Scientist: The target is a DUF600 domain-containing protein from Ralstonia: MESKDIEICRGIGQILYDAAPAGVSQVLMKAELAPEGDACKFEYDYSKENGESGWFLPEDGMVDQRLRELLVLHRDFFVSQNQPPWKVFSYKLDVEKGKFSLQLSYD

The starting nanobody, numbered sequentially along its chain, is: EVQLVESGGGLVQPGRSLTLSCAASGFTIGDYIVGWYRQAPGKQRELVAAIRGEETQYADSVKGRFTISRDNAKNSIYLQMNSLRPEDTALYYCAAYDYALRWRDYWGQGTQVTVSS

A model of the two together, with the target as the first chain:
């Protein structure tokens, strides 16, 4: 049984994979979650193996809301594990390898 | 106060054209990713078009028919909608991304476009 934070990150990865432009090799999301969790600022970027990179917006207008809900769950899980609540969640999905990396900021 | 105000919607016959406008106040739209979303009855809200600088993004369903543009002097963006189809019927919203306005997740009233014979 995987830990809850890994399960949440896998869910985030699936949403980002589905929202990204076709043919990307990496998807990047930087999310700044409000202290009350009721709002979130998102930035989305992609890169391709050929060196092309850019910004994008998910075509499904509910992606931000679904991601925000998962981000709230992740931050709540961190607090439940005696970790401070993070403020910025920087997520990178490697599409080819199906792996993610995460950087958290507390400032 | 930061505001985005949509206008230009209406009832039109299939194959006709409309231009939607979005006027920004309280911020400079040229500094943002700005775009149009739409929500048809019973459907989820979907991205129609977005612009950042000179780069654009379009939904596949509107490519070749819709054109997003920005007029920095008027602090406005526009959506030229040509060859309208019944499936374009929706409430259309504009939004600015990557700044405090976006993170409040506020969707105003929008402007209604109805395409019907």
């Amino acid at each position: 049984m995987e830990s809850k934070d890994i399960e949440i990150c896998r869910g985030i990865g699936q949403i980002l994979y589905d929202a990204a432009p076709a043919g990307v090799s990496q998807v990047l999301m930087k999310a700044e979650l409000a202290p009350e969790g009721d709002a979130c600022k998102f930035e989305y970027d992609y890169s391709k193996e050929n060196g092309e990179s850019g910004w994008f917006l998910p075509e499904d207008g509910m992606v931000d809301q679904r991601l925000r809900e998962l981000l709230v769950l992740h931050r709540d899980f961190f607090v439940s594990q005696n970790q401070p609540p993070w403020k910025v969640f920087s997520y990178k999905l490697d599409v080819e390898k199906g792996k993610f990396s995460l950087q958290l900021s507390y400032d | 106060e930061v505001q985005l105000v949509e206008s230009g919607g209406g009832l039109v016959q299939p194959g006709r054209s409309l231009t939607l406008s979005c006027a920004a106040s309280g911020f400079t739209i040229g500094d943002y990713i700005v775009g149009w979303y739409r929500q048809a009855p019973g459907k989820q809200r979907e991205l129609v078009a977005a612009i950042r600088g000179e780069e654009t993004q379009y939904a596949d369903s509107v490519k070749g028919r819709f054109t997003i543009s920005r007029d920095n002097a008027k602090n406005s963006i526009y959506l030229q909608m040509n060859s309208l189809r019944p499936e374009d019927t929706a409430l259309y919203y504009c939004a600015a991304y990557d700044y405090a306005l976006r993170w409040r997740d506020y969707w105003g009233q929008g402007t209604q476009v109805t395409v019907s014979s």

Colleague: All structures and binding effects here are predicted by computation, not measured in a laboratory.

Scientist: What does I33M/Y58W/Y97K do? The binder's Ile33 in CDR1 rests against target Trp55 and Leu57, its Tyr97 in CDR3 touches that same leucine, and its Tyr58 in CDR2 has no steady contact.

Colleague: This variant is far less likely to bind, by the model, and has no reliable placement on the target. Putting a charged lysine beside a hydrophobic leucine may be costly, though the substitutions aren't separated.

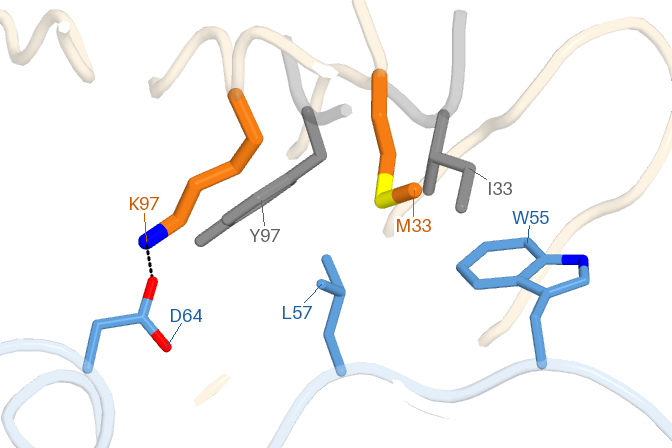
Y97K and I33M near target Trp55, Leu57 and Asp64, with old side chains gray, new ones orange and target residues blue. Throughout, dashed lines are the polar contacts of just the one model drawn; the description keeps to bonds found in a majority of the models.

Scientist: And E55S/Y97A? The binder's Glu55 in CDR2 touches and hydrogen-bonds to target Trp55, while its Tyr97 meets target Leu57.

Colleague: Predicted binding is stronger, so this becomes the parent. Serine keeps the glutamate's interactions, and alanine just grazes target Lys41 and Phe42. Binder Ala50 now reaches target Leu57, and binder Tyr99 reaches target Ala34 and Lys41. Smaller side chains may let their neighbors settle closer.

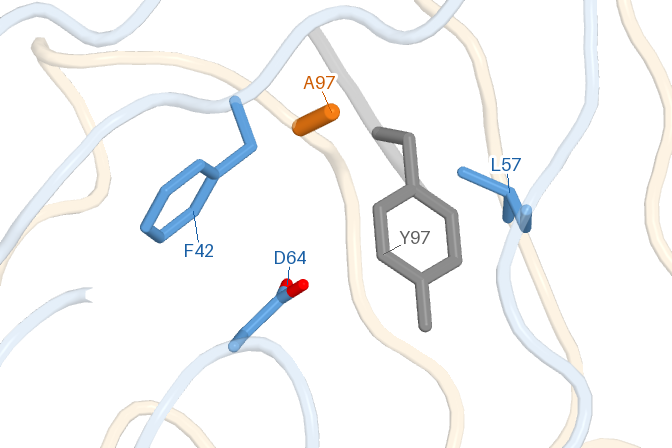
Y97A with target Phe42, Leu57 and Asp64.

Scientist: What about I33L/S55E/Y99P? Binder Ile33 contacts target Trp55 and Leu57, binder Ser55 hydrogen-bonds to that tryptophan, and CDR3's Tyr99 lies against target Glu32, Ala34 and Lys41.

Colleague: It ranks lower than the parent. Leucine and glutamate preserve the old contacts, and binder Gln57 gains one with target Trp55, but proline only brushes target Lys41. Losing the tyrosine's broad surface is the likeliest cost.

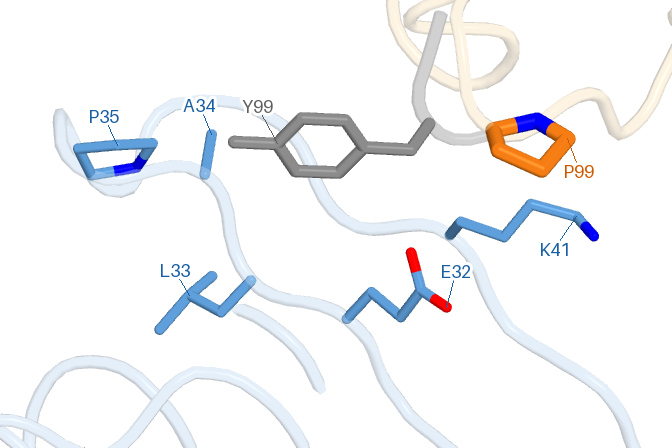
Y99P with target Glu32, Ala34 and Lys41.

Scientist: How does R52Y/S55E/L101S fare? CDR2's Arg52 and Ser55 both touch target Trp55, while CDR3's Leu101 has no consistent partner.

Colleague: The predicted effect is strongly negative, and no dependable complex emerges. Glutamate at binder position 55 has been accommodated before, so a rigid ring at 52 crowding the tryptophan is one possible cause.

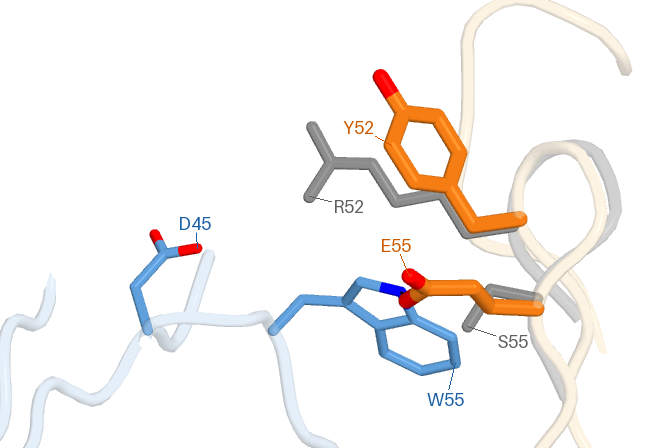
S55E and R52Y with target Asp45 and Trp55.

Scientist: Take S55T/Y99P/R104L. Binder Ser55 bonds to target Trp55, binder Tyr99 covers target Glu32, Ala34 and Lys41, and CDR3's Arg104 grazes target Asp38.

Colleague: That is computed to be unfavorable. Threonine keeps the hydrogen bond, leucine finds no steady partner, and proline retains only target Lys41. Again, replacing the tyrosine may cost surface contact or constrain the loop.

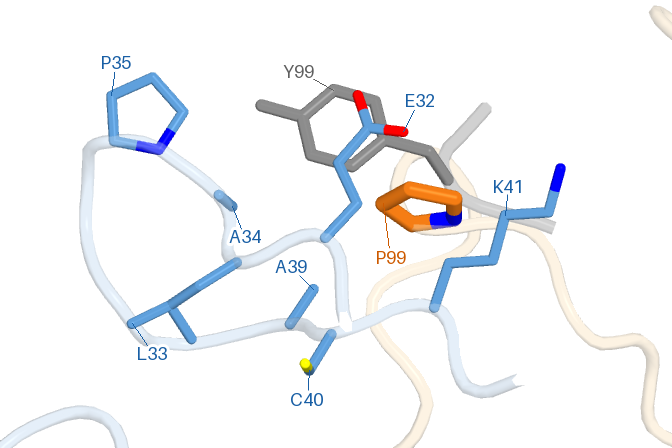
Y99P near target Glu32, Ala34, Cys40 and Lys41.

Scientist: And A50Y/R52E/Y99L? CDR2's Ala50 sits against target Trp55 and Leu57, binder Arg52 against that tryptophan, and binder Tyr99 against target Glu32, Ala34 and Lys41.

Colleague: Predicted binding is much weaker. With no trustworthy pose, I can only infer that tyrosine overfills the alanine's space. The charge reversal at binder position 52 could also contribute.

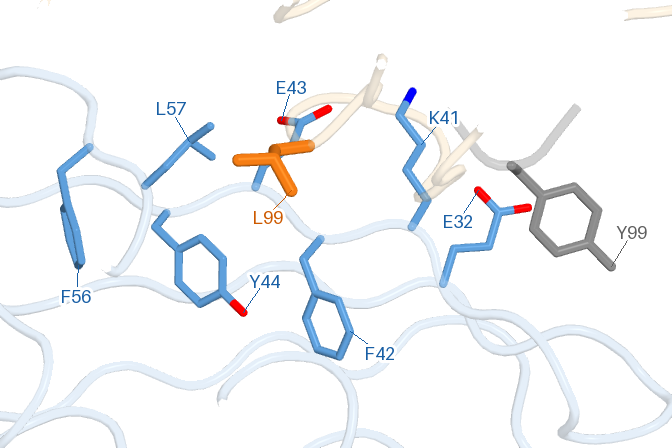
Y99L, overlaid on the parent's pose, with target Glu32, Lys41 and Glu43.

Scientist: What happens with D31G/R52L/S55D? CDR1's Asp31 makes no stable contact, while binder Arg52 and Ser55 engage target Trp55.

Colleague: The variant is less likely to bind, by the model. Leucine and aspartate still touch the tryptophan, but the hydrogen bond disappears and the binder shifts. Its Gln57 and Asp98 gain contacts, while its Ala50 loses target Leu57 and its Tyr99 loses target Ala34 and Lys41. The losses may outweigh the gains.

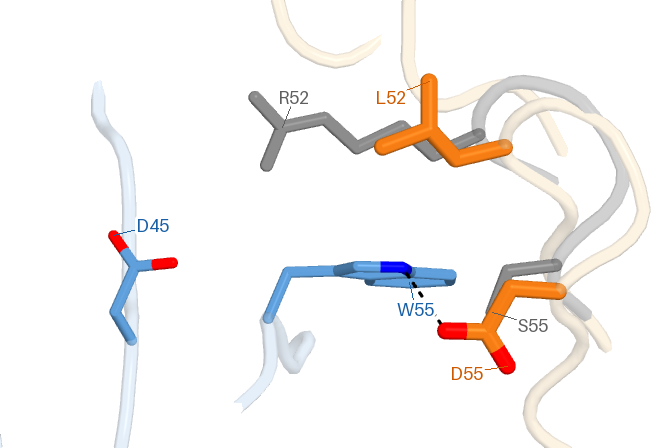
S55D and R52L with target Asp45 and Trp55.

Scientist: Consider A50I/Q57G/Y99R. Binder Ala50 touches target Trp55 and Leu57, CDR2's Gln57 hydrogen-bonds to that leucine's backbone, and binder Tyr99 meets target Glu32, Ala34 and Lys41.

Colleague: It ranks far lower, with no convincing bound arrangement. Each substitution could hurt: isoleucine adds branched bulk, glycine has no side chain to bond with, and arginine brings positive charge near a lysine.

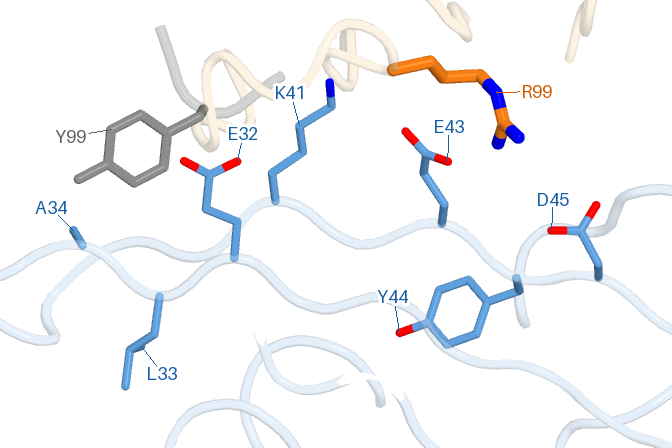
Y99R, overlaid on the parent's pose, with target Glu32, Ala34, Lys41 and Glu43.

Scientist: What of A50D/Y58F? Binder Ala50 lies against target Trp55 and Leu57, and binder Tyr58 has no regular partner.

Colleague: This is computed to be highly unfavorable, and the binder's placement is uncertain. Y58F only removes a hydroxyl, so I suspect the cost of pressing a charged aspartate against hydrophobic side chains.

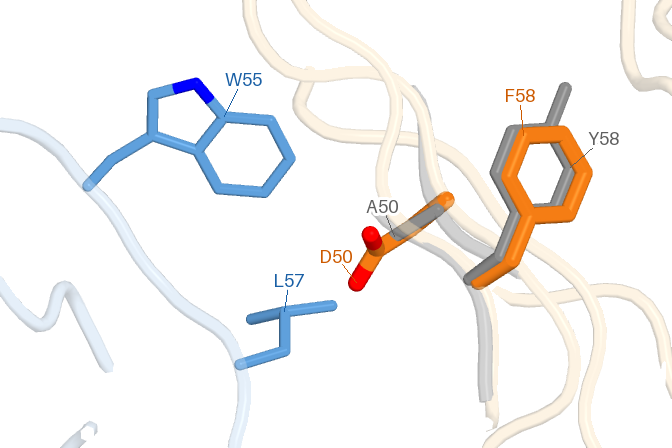
A50D and Y58F, overlaid on the parent's pose, with target Trp55 and Leu57.

Scientist: And I33L/R52L/R104F? Binder Ile33 contacts target Trp55 and Leu57, binder Arg52 contacts that tryptophan, and binder Arg104 skims target Asp38.

Colleague: Predicted binding is much stronger, making this the parent. Both new leucines rest on target Trp55, and phenylalanine reaches target Leu57. The binder repositions: its Gln57 meets target Trp55, its Arg102 meets target Glu43, and its Asp60 backbone bonds to target Glu59. Binder Tyr37, Ala50 and Tyr99 lose target Gly61, Leu57 and Ala34, respectively. Better hydrophobic coverage may explain the gain. I33L and R52L each appear in lower-ranking variants, which suggests that R104F or the combination matters.

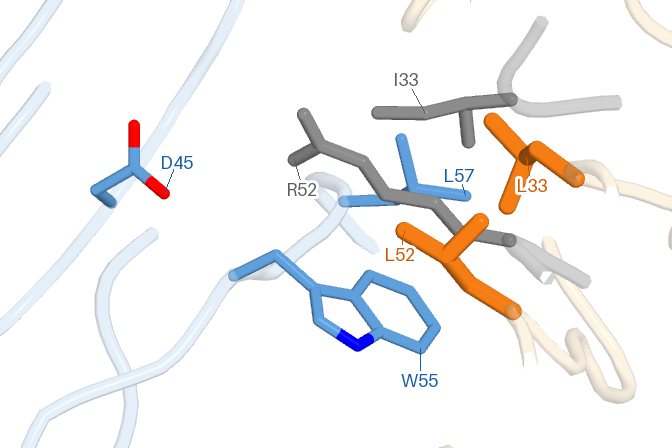
I33L and R52L with target Asp45, Trp55 and Leu57.

Scientist: How about S55E/W103T/D105A? Binder Ser55 bonds to target Trp55. In CDR3, Trp103 lies against target Lys41 and Glu43, and Asp105 has no steady contact.

Colleague: The predicted effect is neutral, so the parent stays. Glutamate keeps the hydrogen bond, while threonine touches target Lys41 and bonds to the backbone of target Phe42. Binder Leu101 also reaches that lysine, and binder Arg102 forms a salt bridge with target Glu43. These gains may merely offset losing the large ring.

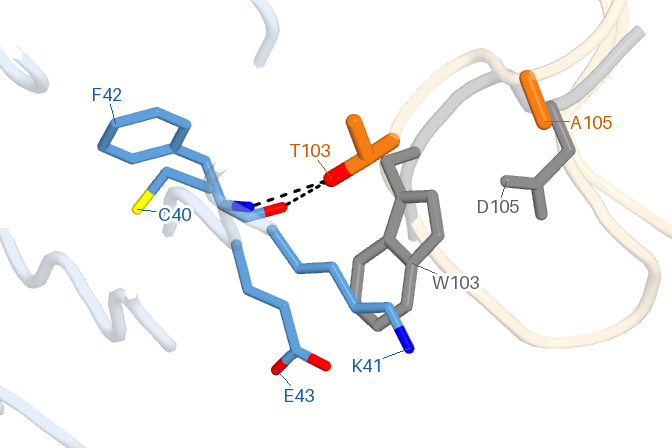
W103T and D105A with target Cys40, Lys41, Phe42 and Glu43.

Scientist: And L101D/W103T/D105T? Of these binder residues, only Trp103 has steady contacts, with target Lys41 and Glu43.

Colleague: It ranks higher and becomes the parent. Aspartate forms a salt bridge with target Lys41, binder Thr103 bonds to the backbone of target Phe42, and binder Arg102 pairs with target Glu43. The previous variant shares those threonine and arginine interactions, so the aspartate's charge pairing is a plausible advantage, although binder positions 55 and 105 also differ.

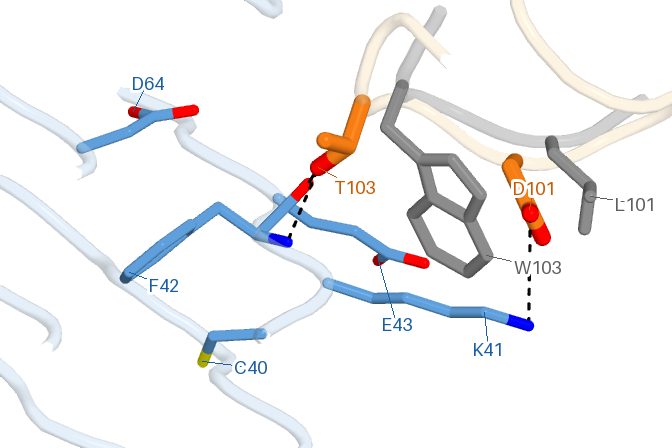
W103T and L101D with target Lys41, Phe42 and Glu43.

Scientist: What does A50F/T56I/R102K do? Binder Ala50 touches target Trp55, which CDR2's Thr56 only grazes. Binder Arg102 forms salt bridges with target Glu43 and Asp45 and bonds to the backbone of target Tyr44.

Colleague: By the model, binding is far less likely, and no reliable pose appears. Phenylalanine may crowd the tryptophan. Lysine keeps the charge but lacks arginine's broad, flat group for bonding to several partners at once.

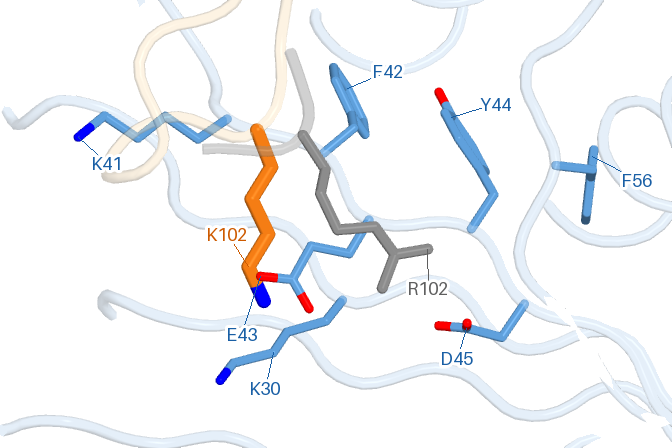
R102K, overlaid on the parent's pose, with target Glu43, Tyr44 and Asp45.

Scientist: Take L52N/D101Q/F104Y. The binder's Leu52, Asp101 and Phe104 engage target Trp55, Lys41 and Leu57, respectively.

Colleague: The predicted effect is sharply negative. There is no dependable structure to inspect, but glutamine removes the charge needed for the salt bridge, and the other substitutions add polarity at hydrophobic contacts. Any could be responsible.

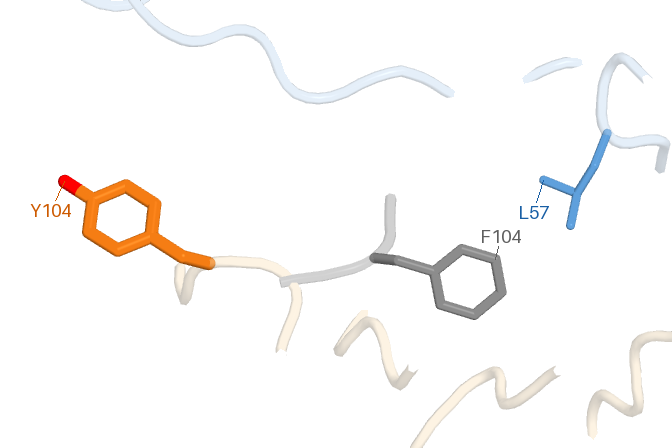
F104Y with target Leu57.

Scientist: What about G30S/D31G/G53D? Neither CDR1's Gly30 and Asp31 nor CDR2's Gly53 consistently touches the target.

Colleague: Predicted binding is weaker. The replacements make no steady contacts either, so contacts don't explain it. Adding or removing glycines might alter loop shape.

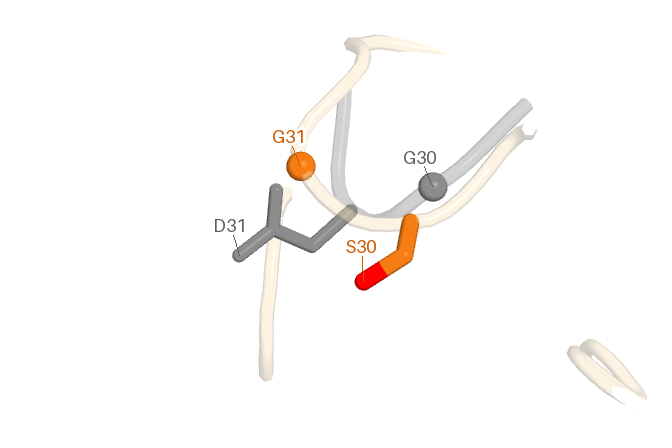
G30S and D31G, with no target residue close enough to draw.

Scientist: And L33M/A59N/T103V? Binder Leu33 touches target Trp55 and Leu57 in this parent, CDR2's Ala59 brushes target Glu59, and binder Thr103 bonds to the backbone of target Phe42.

Colleague: That is computed to be unfavorable. Methionine keeps the leucine's partners, and asparagine rests against target Glu59. Valine touches target Lys41 but loses the hydrogen bond. Since it resembles threonine in shape, the missing hydroxyl is a likely cost.

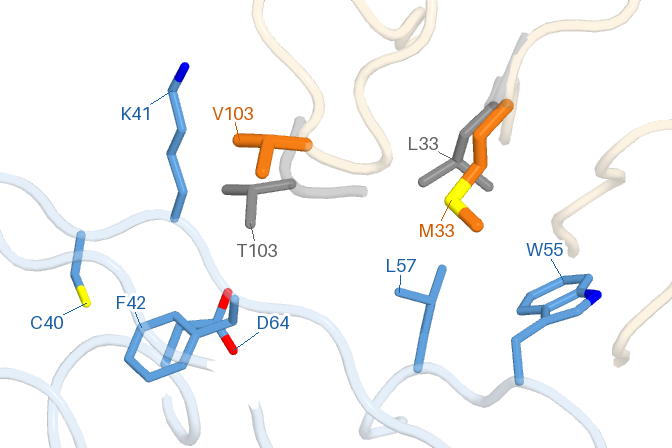
L33M and T103V with target Lys41, Phe42, Trp55 and Leu57.

Scientist: How does G30S/Y32S/V34L fare? CDR1's Gly30, Tyr32 and Val34 all lack stable target contacts.

Colleague: It ranks about level with the parent, which stays. The new residues gain no steady partners, perhaps explaining the tolerance.

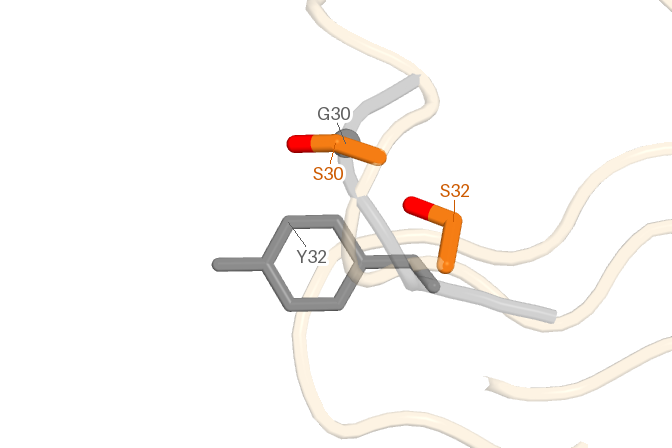
G30S and Y32S, with no target residue near enough to show.

Scientist: And Y32S/V34L/G53D? Binder Tyr32, Val34 and Gly53 have no regular contact with the target.

Colleague: Predicted binding is essentially unchanged, no steady contacts form, and the parent is kept. With G30S and G53D each tolerated in other combinations, D31G becomes the main suspect in G30S/D31G/G53D, though it is never tested alone.

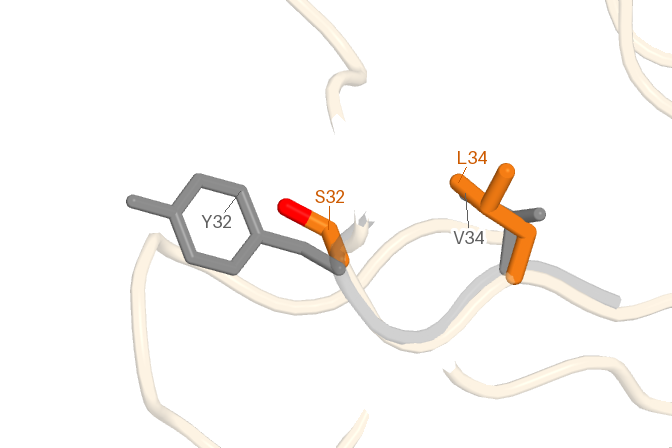
Y32S and V34L, with no target residue within drawing range.

Scientist: Which design ranks highest overall?

Colleague: The one carrying E55S/Y97A, I33L/R52L/R104F and L101D/W103T/D105T. Its predicted binding is far stronger than the starting design's, and its interface is modelled confidently: EVQLVESGGGLVQPGRSLTLSCAASGFTIGDYLVGWYRQAPGKQRELVAAILGESTQYADSVKGRFTISRDNAKNSIYLQMNSLRPEDTALYYCAAADYADRTFTYWGQGTQVTVSS

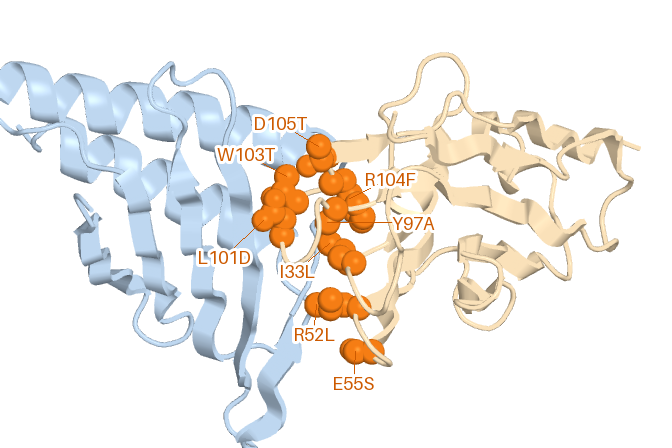
The final complex, with the target pale blue, the binder pale orange and side chains that differ from the start as orange spheres.

Scientist: What does this target want from a binder?

Colleague: The predictions favor hydrophobic cover for target Trp55 and Leu57, supplied by the binder's Leu33, Leu52, Phe104 and small Ala50. Beside them, binder Ser55 hydrogen-bonds to the tryptophan and binder Gln57 to the target leucine's backbone.

Along the target's strand, they favor complementary charges and backbone bonding from CDR3: Asp101 for target Lys41, Arg102 for target Glu43 and Asp45, and Thr103 for the backbone of target Phe42. The framework's Arg45 and Leu47 add backbone hydrogen bonds to target Gly61 and Glu59, though neither position is varied.

The predictions argue against bulk or charge at binder position 50, since every variant replacing that alanine ranks far lower. They also caution against added polarity at binder positions 52 and 104, losing the hydrogen bonds at 55 and 103, disturbing the salt bridges, and glycine at 31. Because the substitutions always come in groups, each single-position preference remains an inference.